# An antibody Fv against glutaredoxin

The starting design is an antibody Fv that sits across two helices and a loop of a glutaredoxin from Gammaproteobacteria.

Target sequence: MKNIKVLGSGCANCRKTCQVIEEVAFDAGETIQLEKVDAIEEIARYGILRTPGVVMDGKVVHSGGVPEREKVAQWFAHH

Starting design: VH: QVQLVQSGAEVKKPGASVKVSCKAFGYKFLGYSIHWVRQAPGQGLEWVGWIFPVTGKTNYAQKFQGRVTMTRDTSISTAYMELSRLRSDDTAVYYCARLAGFRSGDPIWGQGTMVTVSS VL: DIQMTQSPSSVSASVGDRVTIACRASESIDDDLNWYQQRPGKAPQLLIYAASNLKSGVPSRFSGSGSGTDFTLTINSLQPEDFATYYCQQSYDRELTFGGGTKLEIK

Predicted starting complex, target first:
Amino acid sequence: MKNIKVLGSGCANCRKTCQVIEEVAFDAGETIQLEKVDAIEEIARYGILRTPGVVMDGKVVHSGGVPEREKVAQWFAHH
Amino acid sequence: QVQLVQSGAEVKKPGASVKVSCKAFGYKFLGYSIHWVRQAPGQGLEWVGWIFPVTGKTNYAQKFQGRVTMTRDTSISTAYMELSRLRSDDTAVYYCARLAGFRSGDPIWGQGTMVTVSS
Amino acid sequence: DIQMTQSPSSVSASVGDRVTIACRASESIDDDLNWYQQRPGKAPQLLIYAASNLKSGVPSRFSGSGSGTDFTLTINSLQPEDFATYYCQQSYDRELTFGGGTKLEIK
């Protein structure tokens, strides 16, 4: 199971980002736990410059704009 | 334009294998699962399995477990389905499809590949 | 896997009729249910996704309803082009399954 945080202020791009991640995880056959994070202090802790940001298992994998579906698919590739 | 193009019709004898190809055009192949669905003449649709192109991870319907192998070649945006130990009731049109996830309303189906198994 | 039971297996109707087709899942699939139309010799075409959402370009005489285990496709004021076979398909489980189909024939 992958733990994924979407960092943002509840904007439309953050909601779209959540949707893309859920759809790709389904296609990848991966179980995820997805959390929206909009508290400014928590977002700042990850050091991203632009929202939406995406953190997967504690690592920042994306910053700024809705990620492309192909980019999200790559997050589930380990080898 | 977005499309899936499949290899041509096949005629096989019982016990042989068949490998059907499915080439993707006009979209990012790595971003979507490819499903395989078959339809025997005059019958309903039957799901065979899926492959996720980035990882090559597969999931097969129990009925086909042990006889089907799904692979892909990401360099040419092509998915493959191989079915072995063919028997007459494997005669069907085999479709590949980029099926929508639970919220997508934009599936793409290949044109189908007729596989005929007869002695 | 989740079994989809579709009824009736065939229906004979006239242009202008209202037709309903039922689909039942063996376990709850929330609203993760799609409806397809298939004409002879063609690949299936999506009509409705997520139980009740009409795909863009599909006529408004088509509607879907239901959640959980019981779902319905309704065609109001049947047109000649609607004579086809209809399939439900669940997308709740990654092992997708289809209903057995309903053939809609002209009376």
């Amino acid at each position: 199971m992958k733990n994924i945080k979407v960092l943002g202020s509840g904007c439309a791009n953050c909601r779209k980002t959540c949707q893309v991640i859920e759809e790709v995880a389904f296609d990848a056959g991966e179980t995820i736990q997805l959390e929206k994070v909009d508290a400014i202090e928590e977002i700042a802790r990850y050091g991203i410059l632009r929202t939406p940001g995406v953190v997967m298992d504690g690592k920042v994998v994306h910053s700024g704009g809705v990620p492309e579906r192909e980019k999200v698919a790559q997050w589930f590739a380990h080898h | 334009q977005v499309q899936l193009v499949q290899s041509g019709a096949e005629v096989k004898k019982p016990g042989a294998s068949v490998k059907v190809s499915c080439k993707a055009f006009g979209y990012k192949f790595l971003g979507y699962s490819i499903h395989w669905v078959r339809q025997a003449p005059g019958q309903g649709l039957e799901w065979v399995g899926w492959i996720f192109p980035v990882t090559g991870k597969t999931n097969y319907a129990q009925k086909f477990q042990g006889r089907v192998t799904m692979t892909r070649d990401t360099s040419i945006s092509t998915a493959y389905m191989e079915l072995s130990r063919l028997r007459s009731d494997d005669t069907a049109v085999y479709y590949c499809a980029r099926l929508a996830g639970f919220r997508s309303g934009d599936p793409i189906w290949g044109q189908g590949t007729m596989v005929t198994v007869s002695s | 896997d989740i079994q989809m039971t579709q009824s009736p297996s065939s229906v004979s109707a006239s242009v202008g009729d209202r037709v309903t087709i039922a689909c039942r899942a063996s376990e709850s699939i929330d609203d993760d249910l799609n409806w397809y139309q298939q004409r002879p010799g063609k690949a299936p075409q999506l009509l409705i996704y997520a139980a009740s959402n009409l795909k863009s370009g599909v006529p408004s005489r088509f509607s879907g309803s239901g959640s959980g285990t019981d779902f319905t496709l309704t065609i109001n004021s049947l047109q000649p082009e609607d004579f086809a076979t209809y399939y439900c398909q669940q997308s709740y489980d990654r092992e997708l399954t289809f209903g057995g189909g309903t053939k809609l024939e002209i009376k």

Numbering is sequential along each chain, and the binder's residues are marked heavy or light. CDR-H1 and CDR-H2 span the target's helix from R69 to F76 and the end of another helix at D27 and A28. CDR-H3 reaches target E22, while CDR-L3 meets target F26, G29 and E30.

All structures and effects here are computed, with none measured by experiment. Each mutant is compared with the parent sequence, meaning the best design so far.

## The CDR3 loops beside target F26

Q: Is the interaction with the target likely to be reinforced by light Y92->R?

A: No, it is likely left as is, and the parent sequence stays. Both side chains only graze target F26 from CDR-L3. Heavy F102 loses contact with target E22 at no evident cost.

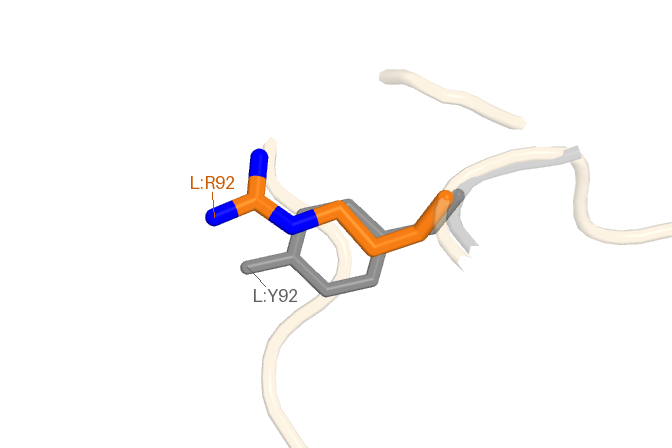
Light Y92->R, with the old side chain gray and the new one orange; target residues, blue in close-ups, are too distant to appear here. The close-ups each come from a single predicted structure, whose polar contacts are dashed; a bond that most other predictions lack is treated as absent in the text.

Q: Does heavy F102->R strengthen or weaken the complex?

A: It is predicted to strengthen it. The phenylalanine in CDR-H3 rests on target E22, whereas arginine lies against target F26, and heavy G101 gains a backbone hydrogen bond to target D27. The flexible side chain may let the loop settle closer. Heavy R102 joins the parent sequence.

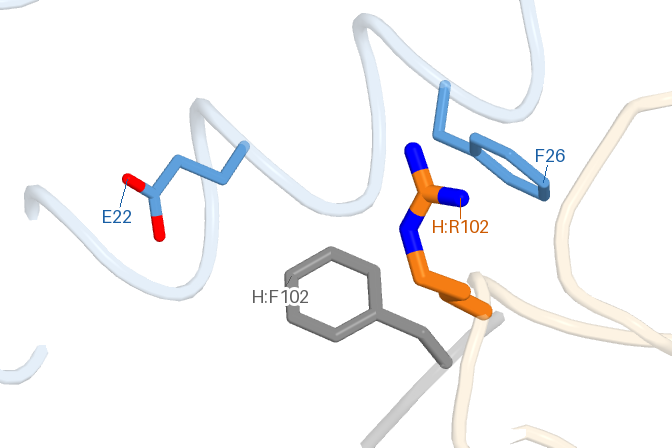
Heavy F102->R with target E22 and F26.

## The heavy loops around target D27 and R69

Q: How would you rate heavy W50->Y as a change to binding?

A: Harmful, by prediction, so tryptophan stays. It covers target A28 and G29 from CDR-H2. Tyrosine instead touches target D27 and hydrogen-bonds to its backbone, while heavy K57 gains a bond to the backbone of target A28. These bonds apparently cannot replace the broader ring's packing.

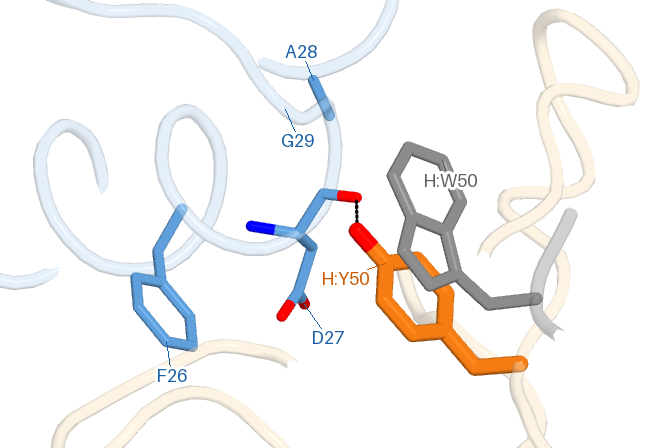
Heavy W50->Y with target F26 through G29.

Q: Does heavy F52->N strengthen binding to the target?

A: No, predicted binding gets weaker, and phenylalanine stays. Its ring links target D27, A28 and A73, but asparagine reaches only A28, hydrogen-bonding to its backbone. Heavy S33 gains a backbone bond to target D27 as heavy G101 loses one. Removing a hydrophobic bridge between the helices is the probable cost.

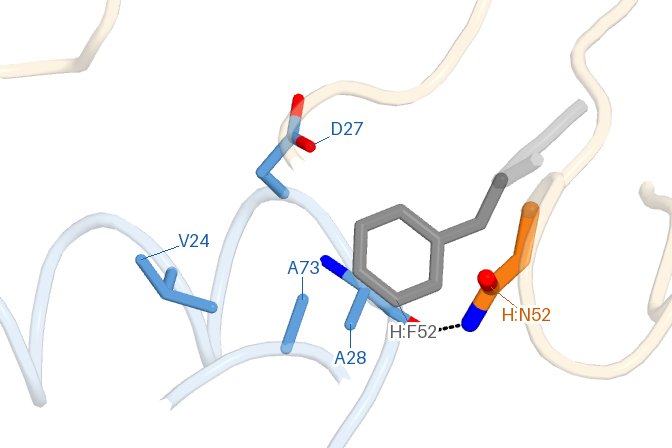
Heavy F52->N with target V24, D27, A28 and A73.

Q: Is heavy A100->P likely to reinforce the interaction?

A: No, it is expected to leave it as is, and is not kept. Alanine in CDR-H3 just brushes target D27 and R69, and proline makes no lasting contact. A backbone bond to target D27 again passes from heavy G101 to heavy S33, perhaps an even trade.

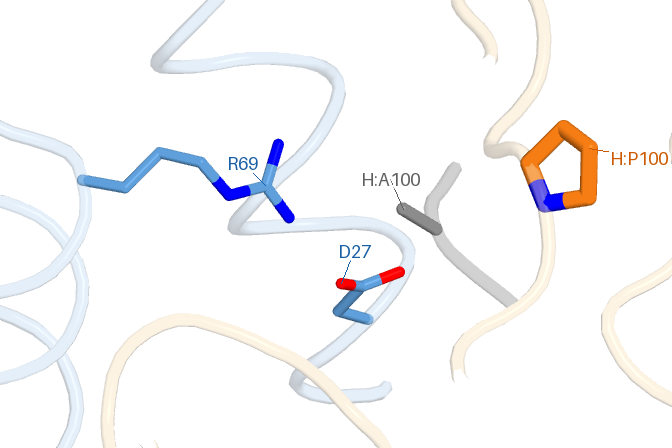
Heavy A100->P with target D27 and R69.

Q: Does heavy G31->W strengthen or weaken the complex?

A: It greatly weakens the modelled complex, so glycine stays. Tryptophan keeps this CDR-H1 position's backbone bond to target R69 and adds contact with target E70, A73 and Q74, while light L96 reaches target F26. However, heavy L30 loses target E70, and heavy F52 and V54 lose target A73. The bulky ring seems to displace its neighbours.

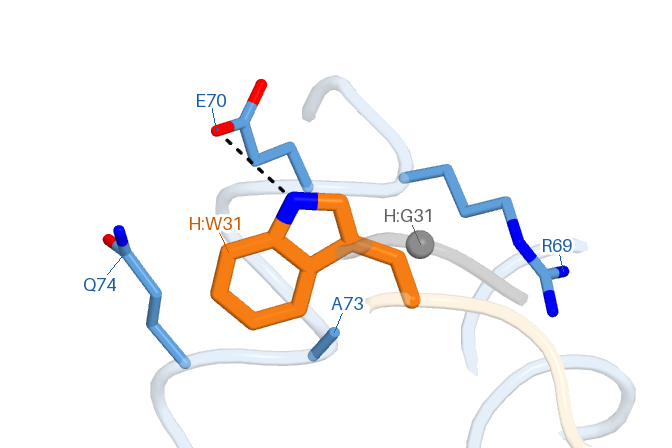
Heavy G31->W with target R69, E70, A73 and Q74.

## Along target F26 to E30

Q: How does light D93->S rate as a change to binding?

A: Neutral, by prediction, and it is not carried forward. Aspartate and serine both scarcely reach target F26, so the charge here probably matters little.

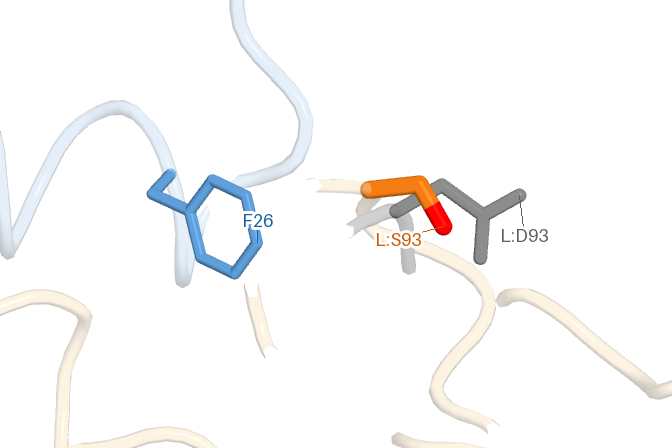
Light D93->S with target F26.

Q: Does heavy S33->Y make the binder hold the target more tightly?

A: No, computed binding gets far weaker, and the mutation is dropped. Serine in CDR-H1 sits against target D27. Tyrosine may be too large for that space, but the mutant cannot be placed reliably on the target, so its contacts offer no explanation.

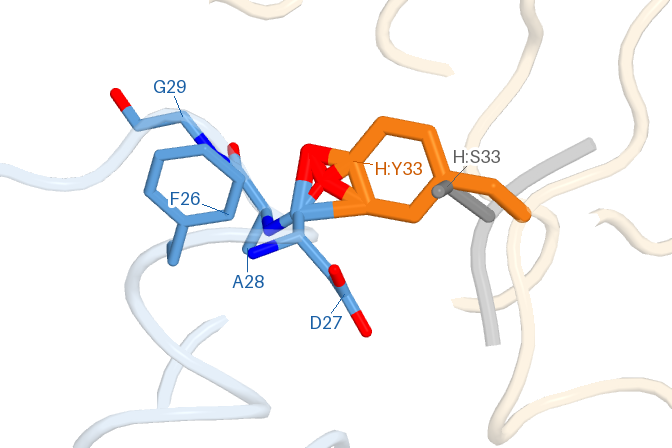
Heavy S33->Y with target F26 through G29.

Q: Is the interaction likely to be reinforced by heavy K57->E?

A: No, it is predicted to be severely undermined, so lysine stays. From CDR-H2, lysine donates a hydrogen bond to the backbone of target G29. Glutamate cannot do that, and it brings a negative charge close to target E30, which probably repels it.

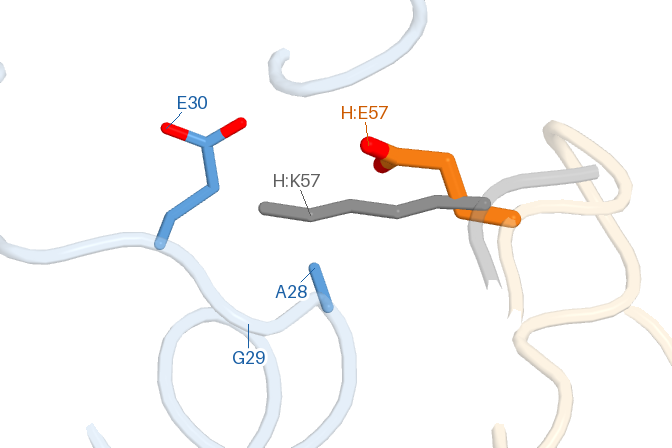
Heavy K57->E with target A28, G29 and E30.

Q: Does light Y92->F strengthen or weaken the complex?

A: It does neither in the prediction, and tyrosine remains. With or without its hydroxyl, the ring hardly meets target F26.

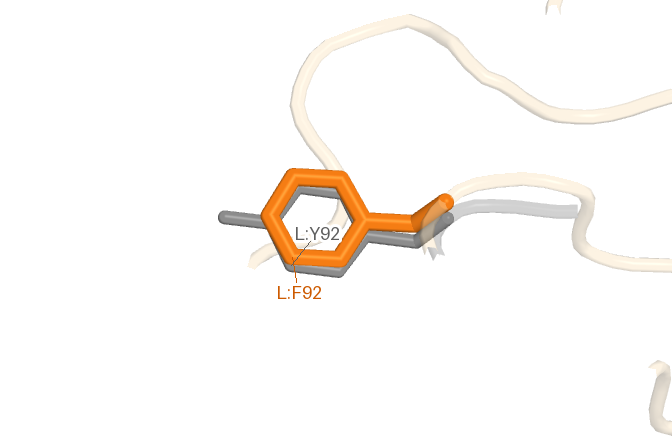
Light Y92->F, with no target residue near enough to draw.

Q: How would you rate heavy S33->N for binding?

A: Beneficial, as computed. Asparagine keeps the contact with target D27 and adds a hydrogen bond to its backbone. Heavy F52 trades target D27 for F76, and heavy K57 gains a bond to the backbone of target A28. The amide seems long enough to bond without the crowding suspected for tyrosine. Heavy N33 joins heavy R102 in the parent sequence.

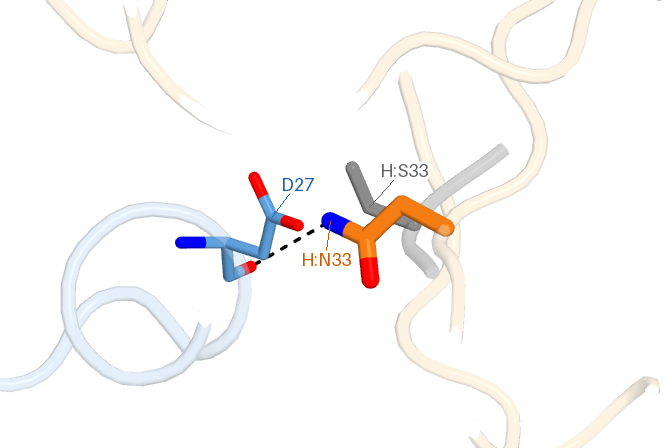
Heavy S33->N with target D27.

## Along target R69 to A77

Q: Does heavy T55->S strengthen binding?

A: No, predicted binding stays about the same, and threonine remains. It rests on target A77 from CDR-H2, whereas serine, one methyl group smaller, only skims it. That contact appears to contribute little.

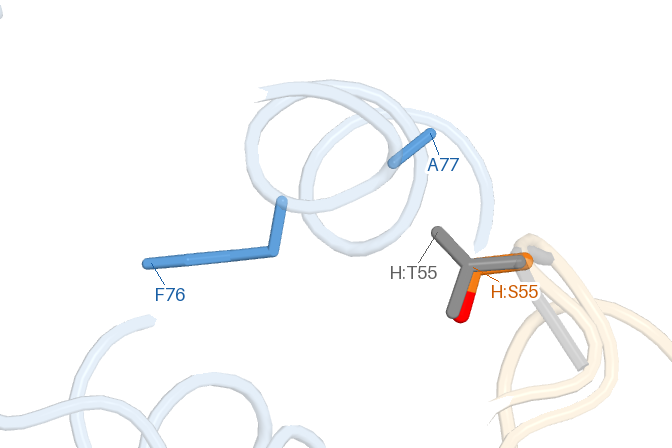
Heavy T55->S with target F76 and A77.

Q: Is heavy Y32->Q likely to reinforce the interaction?

A: No, it is expected to undermine it badly, so tyrosine stays. Both residues lie against target R69, but heavy F52 loses target F76 in the mutant. An aromatic face may suit arginine better and help brace CDR-H1, though the contacts only partly explain so large a loss.

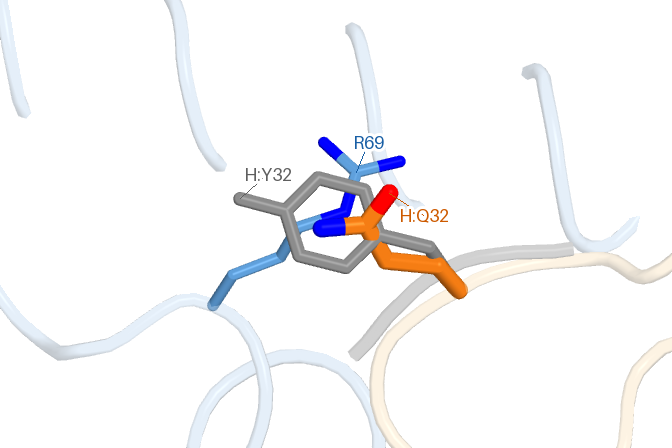
Heavy Y32->Q with target R69.

## Around target F26 and F76

Q: Does heavy R102->W strengthen or weaken the complex?

A: It is predicted to weaken it greatly, and arginine stays. Tryptophan gives up the packing against target F26 for glancing contact with target E22 and E23. Both aromatics tried here trail arginine, suggesting that a flexible, positive side chain better suits this acidic helix.

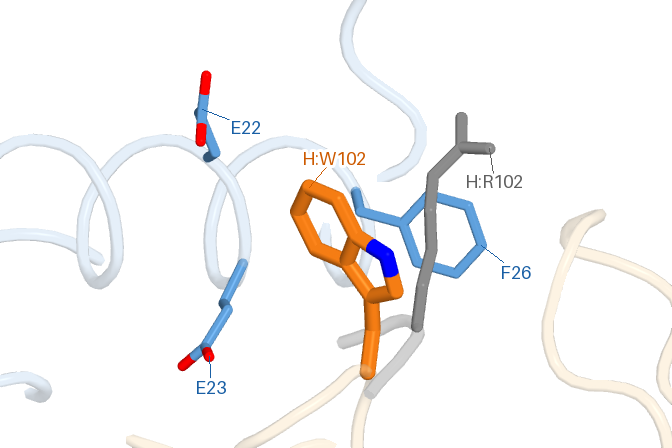
Heavy R102->W with target E22, E23 and F26.

Q: How does light L96->F rate as a change to binding?

A: Neutral, as modelled, so leucine remains. It has no consistent target contact, while phenylalanine reaches from CDR-L3 to target F26. The contacts do not show why this added packing brings no gain.

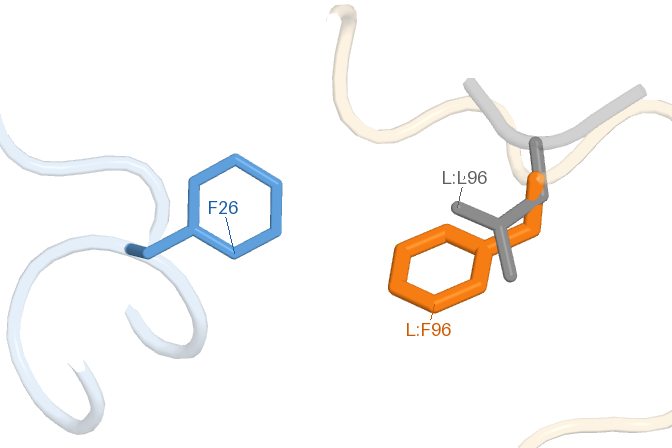
Light L96->F with target F26.

Q: Does heavy F52->W strengthen binding to the target?

A: No, predicted binding gets much weaker, and phenylalanine stays. Tryptophan retains target A28, A73 and F76 and adds A77. Yet heavy K28 loses contact with target E70, and heavy K57 loses its bond to the backbone of target G29. The larger ring may lever these neighbouring contacts apart.

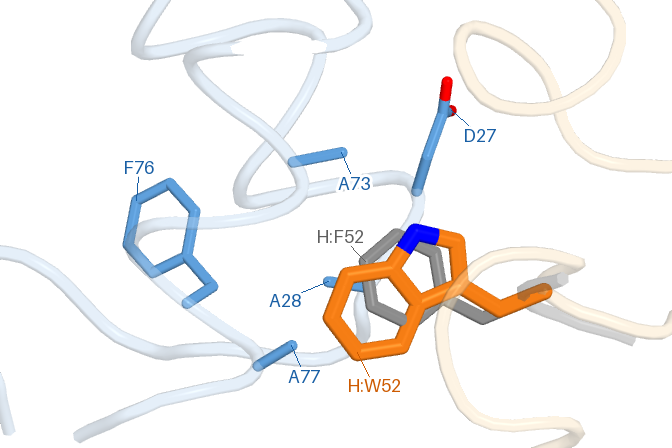
Heavy F52->W with target D27, A28, A73, F76 and A77.

Q: With heavy N33 and R102 now in place, is light Y92->R likely to reinforce the interaction?

A: No, it is again predicted to leave it as is, and is not kept. Either side chain still makes only marginal contact with target F26.

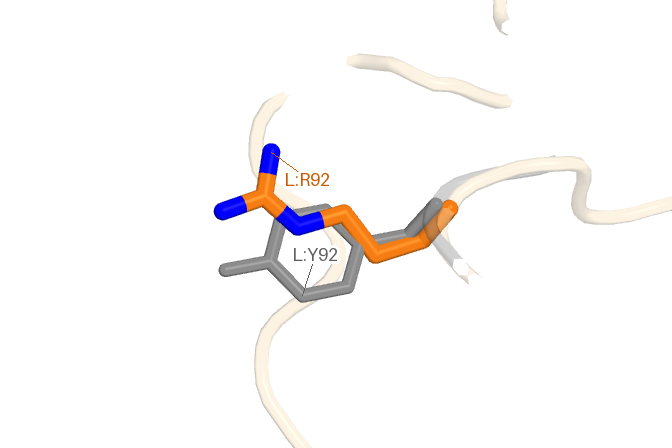
Light Y92->R, with no target residue close enough to show.

## The whole interface

The best design carries heavy S33->N/F102->R. It is predicted to bind far better than the starting design, and its interface is modelled with confidence.

Final design: VH: QVQLVQSGAEVKKPGASVKVSCKAFGYKFLGYNIHWVRQAPGQGLEWVGWIFPVTGKTNYAQKFQGRVTMTRDTSISTAYMELSRLRSDDTAVYYCARLAGRRSGDPIWGQGTMVTVSS VL: DIQMTQSPSSVSASVGDRVTIACRASESIDDDLNWYQQRPGKAPQLLIYAASNLKSGVPSRFSGSGSGTDFTLTINSLQPEDFATYYCQQSYDRELTFGGGTKLEIK

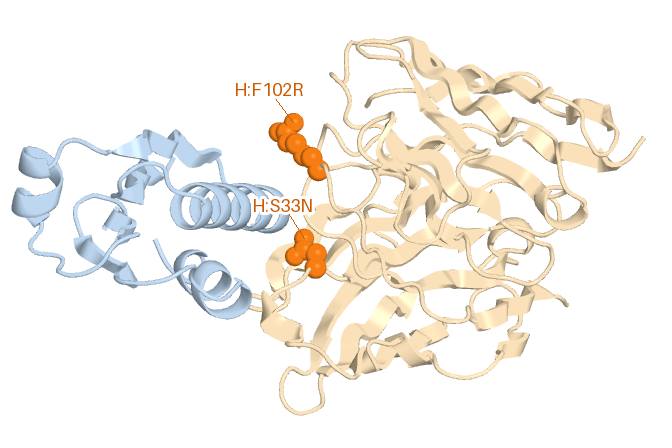
The final complex, with the target pale blue, the binder pale orange and the side chains of heavy S33->N/F102->R as orange spheres.

The predictions favor a binder that hydrogen-bonds to the target's backbone from F26 to E30, where a helix ends and opens into a loop. A compact amide at heavy 33 and a positive donor at heavy 57 suit this role, and light R94, never varied, bonds to the same stretch. Arginine is preferred at heavy 102, lying on target F26 while heavy G101 bonds to target D27.

They also favor aromatics of a fitting size: phenylalanine at heavy 52 between target A28, A73 and F76, and tyrosine at heavy 32 against target R69. Tryptophan does better than tyrosine at heavy 50, although it is not among the final design's main contacts. The mutations tried at light 92, 93 and 96 and heavy 55 and 100 make little difference.

The predictions argue against bulky rings at heavy 31, 33 and 102, a larger ring or small polar residue at heavy 52, glutamine at heavy 32, and negative charge at heavy 57. Above all, they disfavor side chains that gain contacts at their neighbours' expense.